The target is an SgcJ/EcaC family oxidoreductase from Bradyrhizobium.

Target sequence: MSVSIAQAGPKEDAARLVERWSKAFADADLDGIVSLYAPEATMIGTFGKVVMTKPEQIRKYFEATILNSRPNTVALQSAETLLIDERTVVLAGFDTISGVMKDGQPYSSVGRVTFVIAKQGSDWKIVHLHRSPLPKT

Starting antibody Fv, numbered sequentially along each chain: VH: QVQLVQSGAEVKKPGSSVKVSCKASGYTLTHPSTNWVRQAPGQGLEWMGRVNLNNGQTDYAEKFKKRVTITADKSTSTAYMELSSLRSEDTAVYYCARINDETFGRAYWGQGTLVTVSS VL: EIVLTQSPDFQSVTPKEKVTITCSANSAVQFVYWYQQKPDQSPKLWVHGTTNLASGVPSRFSGSGSGTDFTLTINSLEAEDAATYYCHHKGILTATFGGGTKVEIK

Computed backbone of the complex, before any changes:
């Protein structure tokens, strides 16, 4: 009896992780966001001046972002995957983050984003995220 | 500007295969993925799959993944779509498109290739 | 897999009247895109990011919606707007199109 359902591969698992991250961020689910990061993950935020290297730095980053600019739409719209090996995928592309500022004004921001996603044990985790604003022309 | 030029119309018998080409020319700072979309007569658009011209990676629609093979020749900036085990309902216009830059309001489509499957 | 269902399939509309085209997704999506296609022509990007008009698109067009329900509106139909309109969604790896809505001048 053959199995009719193909098992998802590394790039599908990585894409699913980014979708979970996007939903958690759009829902302002701080615990949900942080749970997707590996303990040793590094991150550079959109306007950040440091490389965050500790879970508490990443948590504080999202806590502040949610407080000051509550998102309600987070989507990776134009992306490419690079399969490094069966346990490591790079996703690079452009995302849109929009929502409402603290003062009630709407905002929309397109950024350049790179996720490095690795399988650690049985779980896929973000090991690195870099987001920067679009360059001005 | 990117231009996409496709190979010419084809008439095929059921059970055979067809391979359509799509050559990109012009300025190349656009997203390197070429998508394939088909449209049967009087019907809507169906996304079939895509290939990244730089690294050859592909993604396929579930409906087509057992019969379609999409490939790239980086040296000629050409993508190919091969559809096997052709049936009469595969009669359609097949488009290639660079649409990953839609986020920025840019999309580029080939002229379409009519593939007719008849006995 | 995201499935987009458009409604209506067809509408014939008096010039200068309002046209409303809907697109429903089987689960929530963040954005949709709209294409216009005229007979024997390739599709043209019409709206991106749900609400942003592509270059050269007249201001009588507007896009709106969120979640599972999206709308393309033509405030006052002109002769050149007769075409088929498709909603479109891009996921990270794959893409899909709605079934299309053909708009004709009555």

The structures and binding effects described here may be plausible, but all are computed predictions rather than measurements.

## Mutant 1

What does heavy-chain R50K + N52Y + light-chain L93Y do? Arg50 grazes target Ala79 and Glu80, Asn52 hydrogen-bonds to Glu80, and Leu93 rests against target Lys11, Glu12 and Ala15.

Prediction: Predicted affinity falls sharply, and the starting design remains the parent sequence. No reliable bound structure emerges. The two tyrosines may crowd the interface, but no single mutation can be blamed.

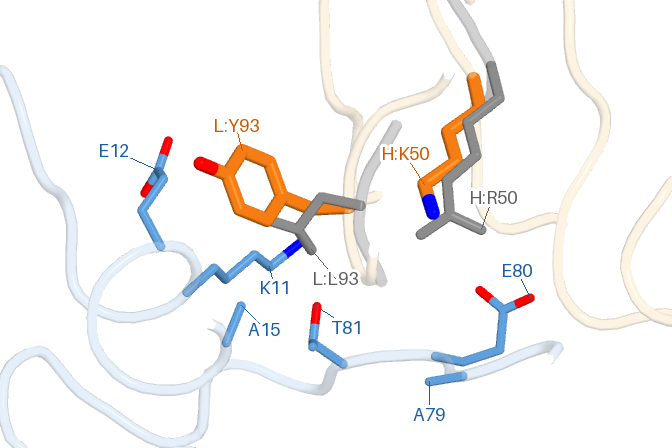
Light-chain L93Y + heavy-chain R50K near target Lys11, Glu12, Ala15 and Glu80, with old side chains gray, new ones orange and target residues blue. These views use one predicted model apiece and draw its polar contacts as dashes; the text follows the consensus of the predictions, so the two can differ.

## Mutant 2

How does heavy-chain L29F + N55H fare? Leu29 has no lasting target contact, and Asn55 only brushes target Thr81 and Leu82.

Prediction: The pair is predicted to boost binding greatly, and this mutant becomes the parent sequence. His55 hydrogen-bonds to the Thr81 backbone and lies against Leu82, while Phe29 stays off the target. A better fit along this strand may outweigh the hydrogen bonds lost by heavy-chain His31 and Gln57, though Phe29 could contribute indirectly.

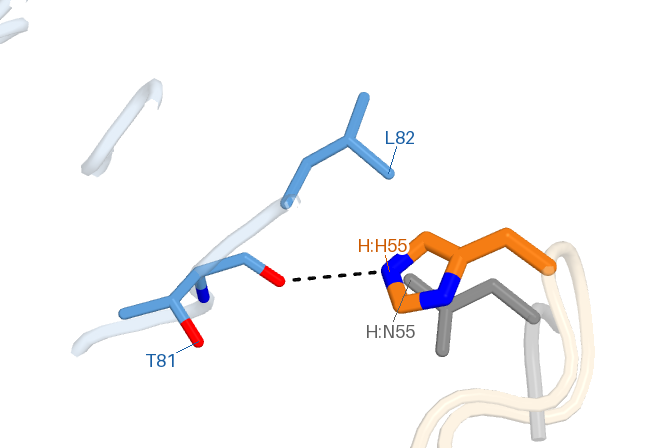
Heavy-chain N55H beside target Thr81 and Leu82.

## Mutant 3

What follows from heavy-chain H31S + D101M + light-chain Q30K? His31 skims target Glu80, Asp101 makes no persistent contact, and Gln30 leans on target Ala75.

Prediction: Predicted affinity rises, and all three mutations join the parent sequence. Ser31 hydrogen-bonds to Glu80, its small hydroxyl suiting the carboxylate. Lys30 hydrogen-bonds to target Thr73 and Ser98 and stretches across Val74, Ala75 and Thr96. Met101 does not engage the target in this model. The new polar contacts may explain the gain.

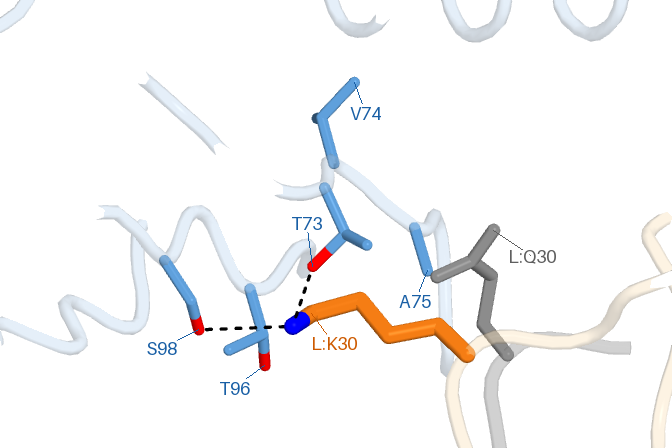
Light-chain Q30K with target Thr73, Val74, Ala75, Thr96 and Ser98.

## Mutant 4

What about heavy-chain Q57E + light-chain F31Y + Y33K + L93P? Gln57 bonds to the backbone of target Leu83, Phe31 covers target Ala75, Gln77 and Thr96, Tyr33 hydrogen-bonds to Gln77, and Leu93 meets the target's Lys11 helix and Thr81.

Prediction: The set is expected to hurt badly and is dropped. The model finds no dependable binding arrangement. Proline might distort its loop and give up leucine's packing, but any of the four could contribute.

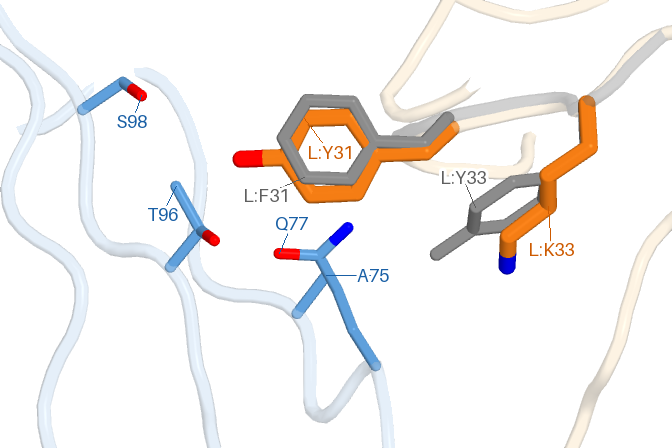
Light-chain F31Y + Y33K, laid onto the parent's pose, near target Ala75, Gln77, Thr96 and Ser98.

## Mutant 5

What is the effect of heavy-chain T34V + T58A + R106F + light-chain A54V? Only Thr58 has a consistent target contact, a hydrogen bond from its backbone to Lys11.

Prediction: These mutations are expected to help, and they enter the parent sequence. Ala58 merely grazes Lys11, and the other three stay off the target. Nearby, heavy-chain Gln57 now hydrogen-bonds to Lys11, and heavy-chain Asp59 no longer sits close to the like-charged target Glu12, although heavy-chain Asn100 loses hydrogen bonds. The benefit may come indirectly, through loop adjustment.

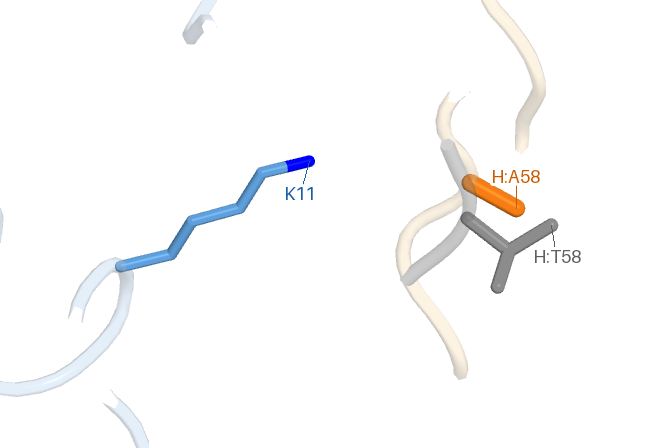
Heavy-chain T58A next to target Lys11.

## Mutant 6

How does heavy-chain N52L + light-chain I92L + L93I compare? Asn52 hydrogen-bonds to target Glu80, Ile92 nestles among target Ala15, Val18 and Leu76, and Leu93 contacts target Lys11, Glu12, Ala15 and Thr81.

Prediction: Predicted affinity falls far below that of the parent sequence. Leu52 touches Glu80 but cannot hydrogen-bond through its side chain, Leu92 keeps the same partners, and Ile93 loses Glu12. Placing hydrocarbon against a carboxylate is a likely cost, and the altered branching in the light chain may add to it.

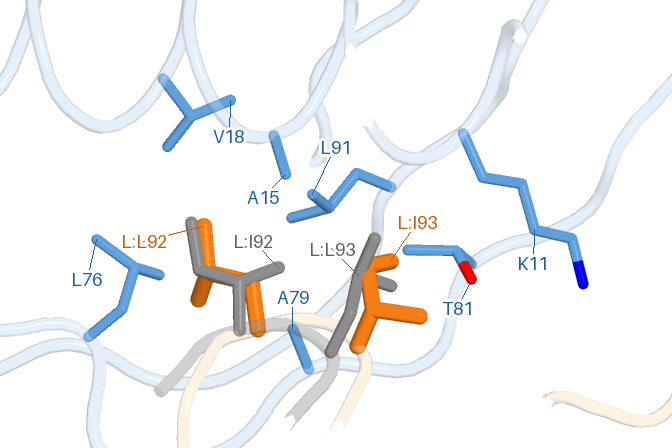
Light-chain I92L + L93I against target Lys11, Ala15, Val18, Leu76 and Thr81.

## Mutant 7

What happens with heavy-chain F104L + light-chain Y33V? Phe104 lies across target Gln77, Ser78 and Phe94, while Tyr33 now only just reaches Gln77.

Prediction: The pair is predicted to diminish binding greatly and is not kept. Leu104 retains only Gln77, Val33 is out of contact, and light-chain Lys90 loses its bond to the Gln77 backbone. Leucine probably cannot cover the surface that the aromatic ring does.

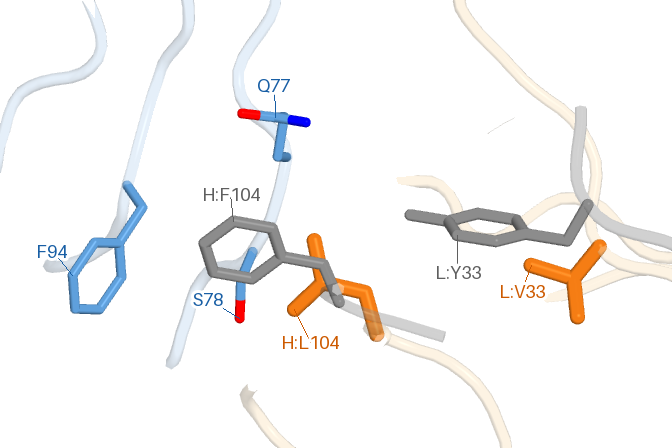
Heavy-chain F104L + light-chain Y33V with target Gln77, Ser78 and Phe94.

## Mutant 8

Where does heavy-chain T30K + Q57K + light-chain I92L + L93I lead? Thr30 is off the target, Gln57 hydrogen-bonds to target Lys11 and the Leu83 backbone, and Ile92 and Leu93 sit on the helix around target Ala15.

Prediction: Predicted affinity falls steeply, so the parent sequence stays. No trustworthy complex is modelled. Lys57 might repel Lys11, and the light-chain pair, shared with mutant 6, is also suspect.

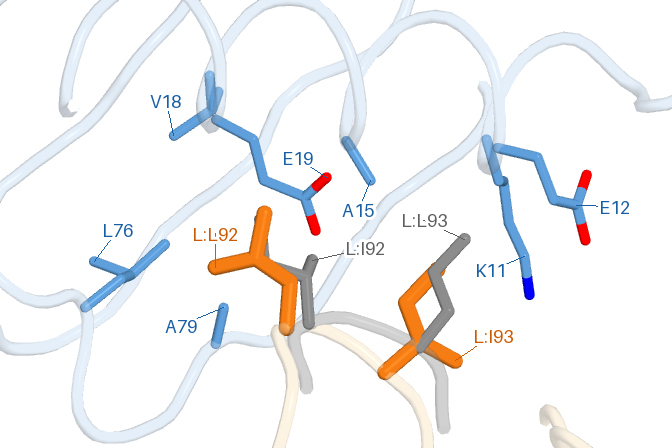
Light-chain I92L + L93I near target Lys11, Glu12, Ala15, Val18 and Leu76.

## Mutant 9

What does heavy-chain P32L + H55G + I99L change? Pro32 touches target Glu80, His55 holds target Thr81 and Leu82, and Ile99 brushes target Ser78.

Prediction: This combination is expected to hurt and is set aside. Leu32 contacts target Phe94 instead, Leu99 still only brushes Ser78, and Gly55 loses the strand. Heavy-chain Gln57 also gives up its hydrogen bonds. These losses apparently outweigh a new salt bridge from heavy-chain Arg50 to Glu80.

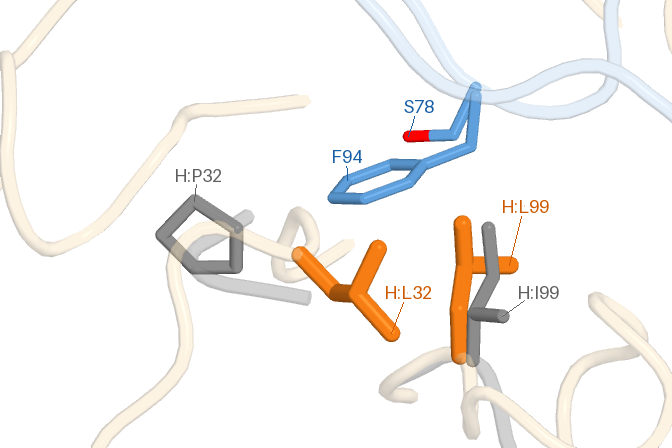
Heavy-chain P32L + I99L near target Ser78 and Phe94, with the parent laid onto the new pose.

## Mutant 10

How does heavy-chain A58R + F104D + light-chain I92F perform? Ala58 skims target Lys11, Phe104 covers target Gln77, Ser78 and Phe94, and Ile92 meets target Ala15, Val18 and Leu76.

Prediction: A large fall in predicted affinity leaves the parent sequence in place. Arg58 still only skims Lys11. Asp104 hydrogen-bonds to Ser78 but abandons Phe94, while Phe92 also reaches target Glu19, Ala79 and Leu91. Extra contacts need not mean a better fit: burying aspartate may be costly, and the new ring may be too bulky.

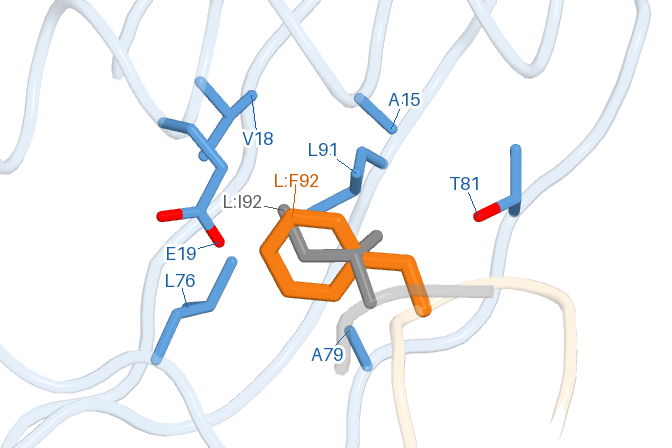
Light-chain I92F among target Ala15, Val18, Glu19, Leu76, Ala79 and Leu91.

## Mutant 11

What comes of heavy-chain S33Q + F104Q + light-chain Y33W? Ser33 hydrogen-bonds to target Glu80, Phe104 spans target Gln77, Ser78 and Phe94, and Tyr33 grazes Gln77.

Prediction: The mutations are predicted to diminish binding severely and are discarded. Heavy-chain Gln33 bonds to Glu80 and the target's Ala79 backbone, and Gln104 bonds to Ser78, while light-chain Trp33 finds no partner. Both Gln104 and heavy-chain Met101 miss Phe94, suggesting that added hydrogen bonds do not replace hydrophobic cover there.

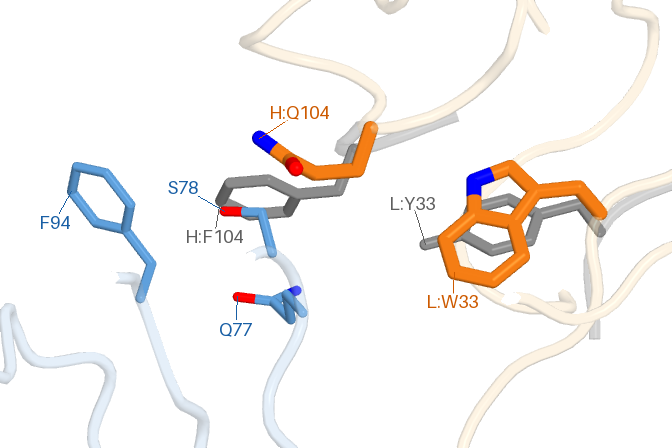
Heavy-chain F104Q + light-chain Y33W beside target Gln77, Ser78 and Phe94.

## Mutant 12

What about heavy-chain S33Q + Q57G + D59S + F104W? Ser33 bonds to target Glu80, Gln57 links target Lys11 and Leu83, Asp59 forms a salt bridge with Lys11, and Phe104 occupies the patch around target Phe94.

Prediction: Predicted affinity falls heavily, and nothing is carried forward. Gln33 still bonds to Glu80 and Trp104 keeps phenylalanine's partners, but Gly57 and Ser59 disengage, and heavy-chain His55 loses its strand contacts. The weakened hold of this loop, CDR-H2, is a likely cause.

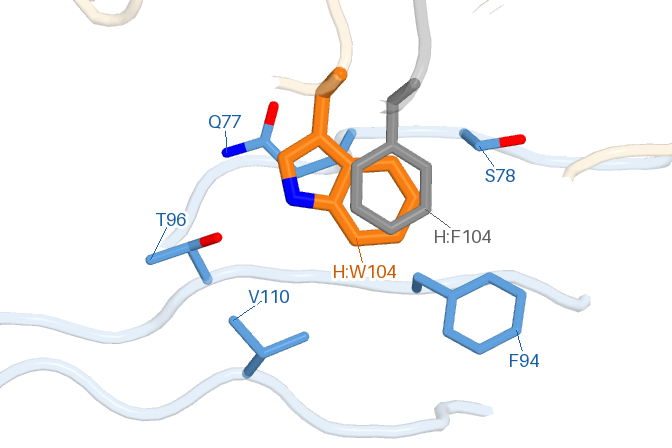
Heavy-chain F104W with target Gln77, Ser78, Phe94, Thr96 and Val110.

## Mutant 13

How does heavy-chain P32M + light-chain Y33D turn out? Pro32 rests on target Glu80, and Tyr33 lightly touches target Gln77.

Prediction: Predicted affinity is about unchanged, and the parent sequence is retained. The backbones of heavy-chain Met32 and Ser33 hydrogen-bond to Glu80, while light-chain Asp33 makes no lasting contact. Both mutated positions seem tolerant, although opposing effects could cancel.

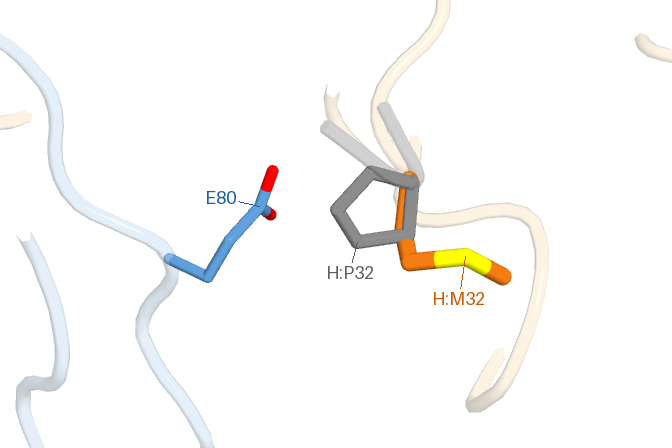
Heavy-chain P32M next to target Glu80.

## Mutant 14

What does heavy-chain P32G + D59L + light-chain L93F bring? Pro32 contacts target Glu80, Asp59 pairs with target Lys11, and Leu93 lies against target Lys11, Glu12, Ala15 and Thr81.

Prediction: The trio is expected to hurt and is not adopted. The antibody shifts on the target. Phe93 keeps leucine's partners, but Gly32 and Leu59 lose contact, and heavy-chain His55 trades target Thr81 and Leu82 for Glu80. The missing salt bridge and the shift are both plausible costs.

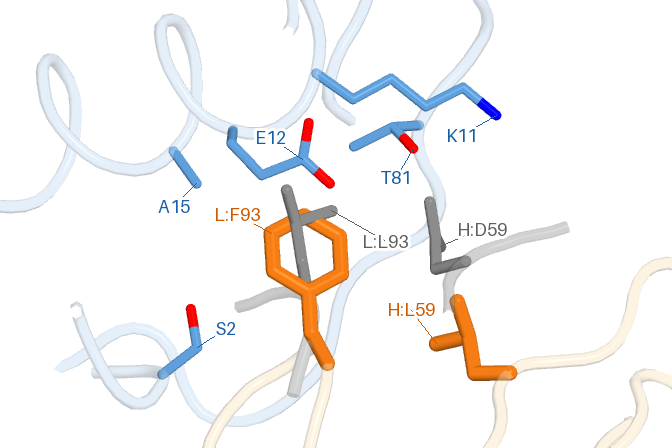
Light-chain L93F + heavy-chain D59L near target Lys11, Glu12, Ala15 and Thr81.

## Mutant 15

What results from heavy-chain T30N + V34T + H55N + M101D, which restores three starting residues? Thr30 and Val34 are off the target, His55 engages target Thr81 and Leu82, and Met101 now touches target Phe94.

Prediction: Predicted affinity falls, so the parent sequence stands. Asn30 and Thr34 make no contact, and Asn55 reproduces histidine's contacts here. Asp101 leaves Phe94, and heavy-chain Gln57 releases target Leu83. Those losses may be responsible, since the contacts at position 55 offer no explanation.

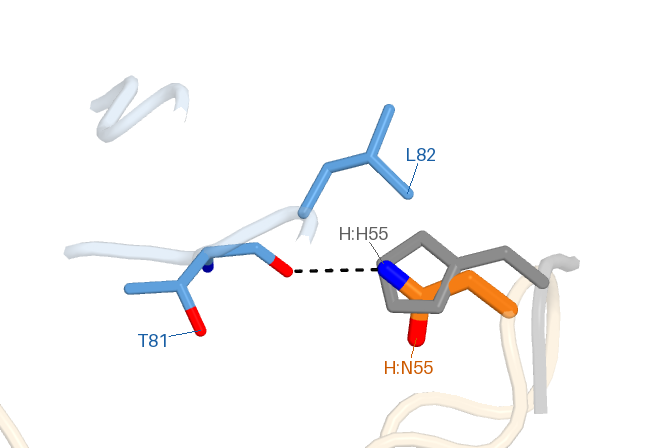
Heavy-chain H55N beside target Thr81 and Leu82.

## Mutant 16

How does heavy-chain R50G + D59S + light-chain I92V + L93S fare? Arg50 bonds to the backbone of target Ala79, Asp59 pairs with target Lys11, and Ile92 and Leu93 flank target Ala15.

Prediction: This set is predicted to diminish binding drastically and is rejected. No convincing docked structure is found. All four side chains shrink, which probably removes polar anchors and hydrophobic packing together.

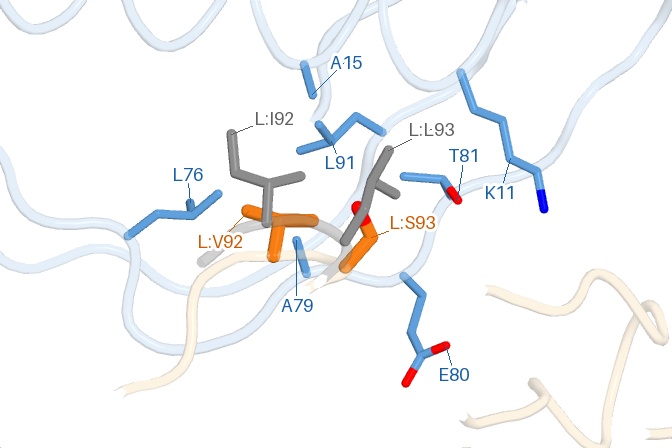
Light-chain I92V + L93S, laid onto the parent's pose, near target Lys11, Ala15, Leu76 and Thr81.

## Mutant 17

What is the effect of heavy-chain H55R + F104Y + light-chain F31Y? His55 contacts target Thr81 and Leu82, Phe104 covers target Gln77, Ser78 and Phe94, and Phe31 rests on target Ala75 and Gln77.

Prediction: The mutations are expected to hurt and are left out. Both tyrosines keep the old contacts without adding hydrogen bonds to the target. Arg55 retains the Thr81 backbone bond but loses Leu82, and heavy-chain Gln57 moves its hydrogen bonds from target Lys11 and Leu83 to Thr81. That rearrangement, or the unpaired hydroxyls, may be the cost.

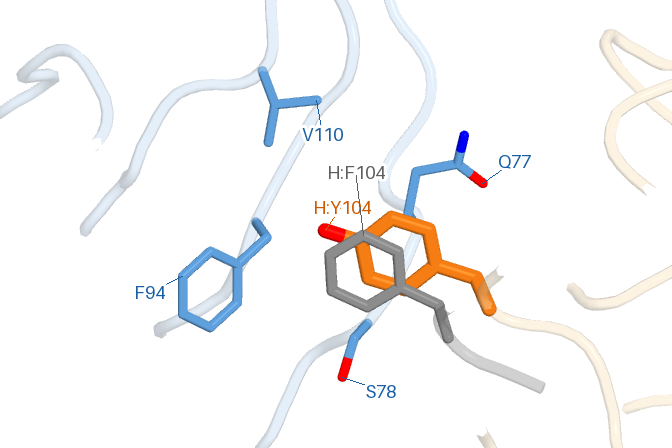
Heavy-chain F104Y with target Gln77, Ser78, Phe94 and Val110.

## What does this target want from a binder?

The best design is mutant 5, with predicted affinity far above the start and a confidently modelled interface. It carries heavy-chain L29F + H31S + T34V + N55H + T58A + D101M + R106F and light-chain Q30K + A54V.

Final sequence: VH: QVQLVQSGAEVKKPGSSVKVSCKASGYTFTSPSVNWVRQAPGQGLEWMGRVNLNHGQADYAEKFKKRVTITADKSTSTAYMELSSLRSEDTAVYYCARINMETFGFAYWGQGTLVTVSS VL: EIVLTQSPDFQSVTPKEKVTITCSANSAVKFVYWYQQKPDQSPKLWVHGTTNLVSGVPSRFSGSGSGTDFTLTINSLEAEDAATYYCHHKGILTATFGGGTKVEIK

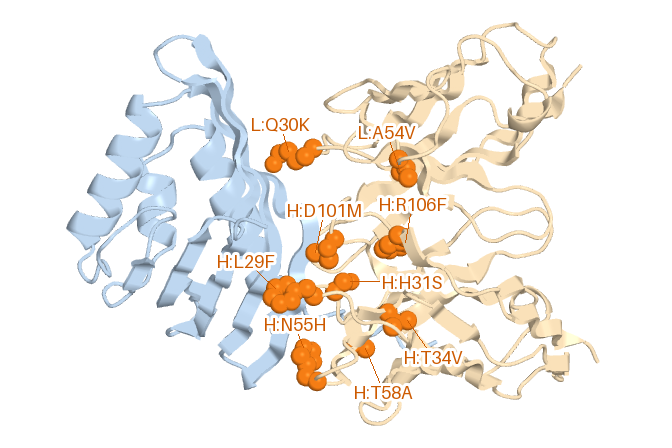
The final complex, with the target pale blue, the antibody pale orange and side chains that differ from the start as orange spheres.

Along the target strand from Ala79 to Leu83, the predictions favor polar heavy-chain partners: Ser33 and Asn52 for the Glu80 carboxylate, and Arg50, His55 and Gln57 for the backbone. Heavy-chain Gln57 and the acidic Asp59 also hold target Lys11.

Elsewhere they favor closely fitted hydrophobic side chains. Heavy-chain Phe104 and Met101 cover target Phe94, light-chain Phe31 lies on target Ala75 and Gln77, and light-chain Ile92 and Leu93 fit the helix around target Ala15. Heavy-chain position 32 and light-chain position 33 appear more forgiving.

The predictions disfavor replacing heavy-chain Phe104, removing the partners of target Lys11 or Glu80, and reshaping light-chain positions 92 and 93, even conservatively. Because every mutant combines mutations, these preferences for individual positions remain inferences.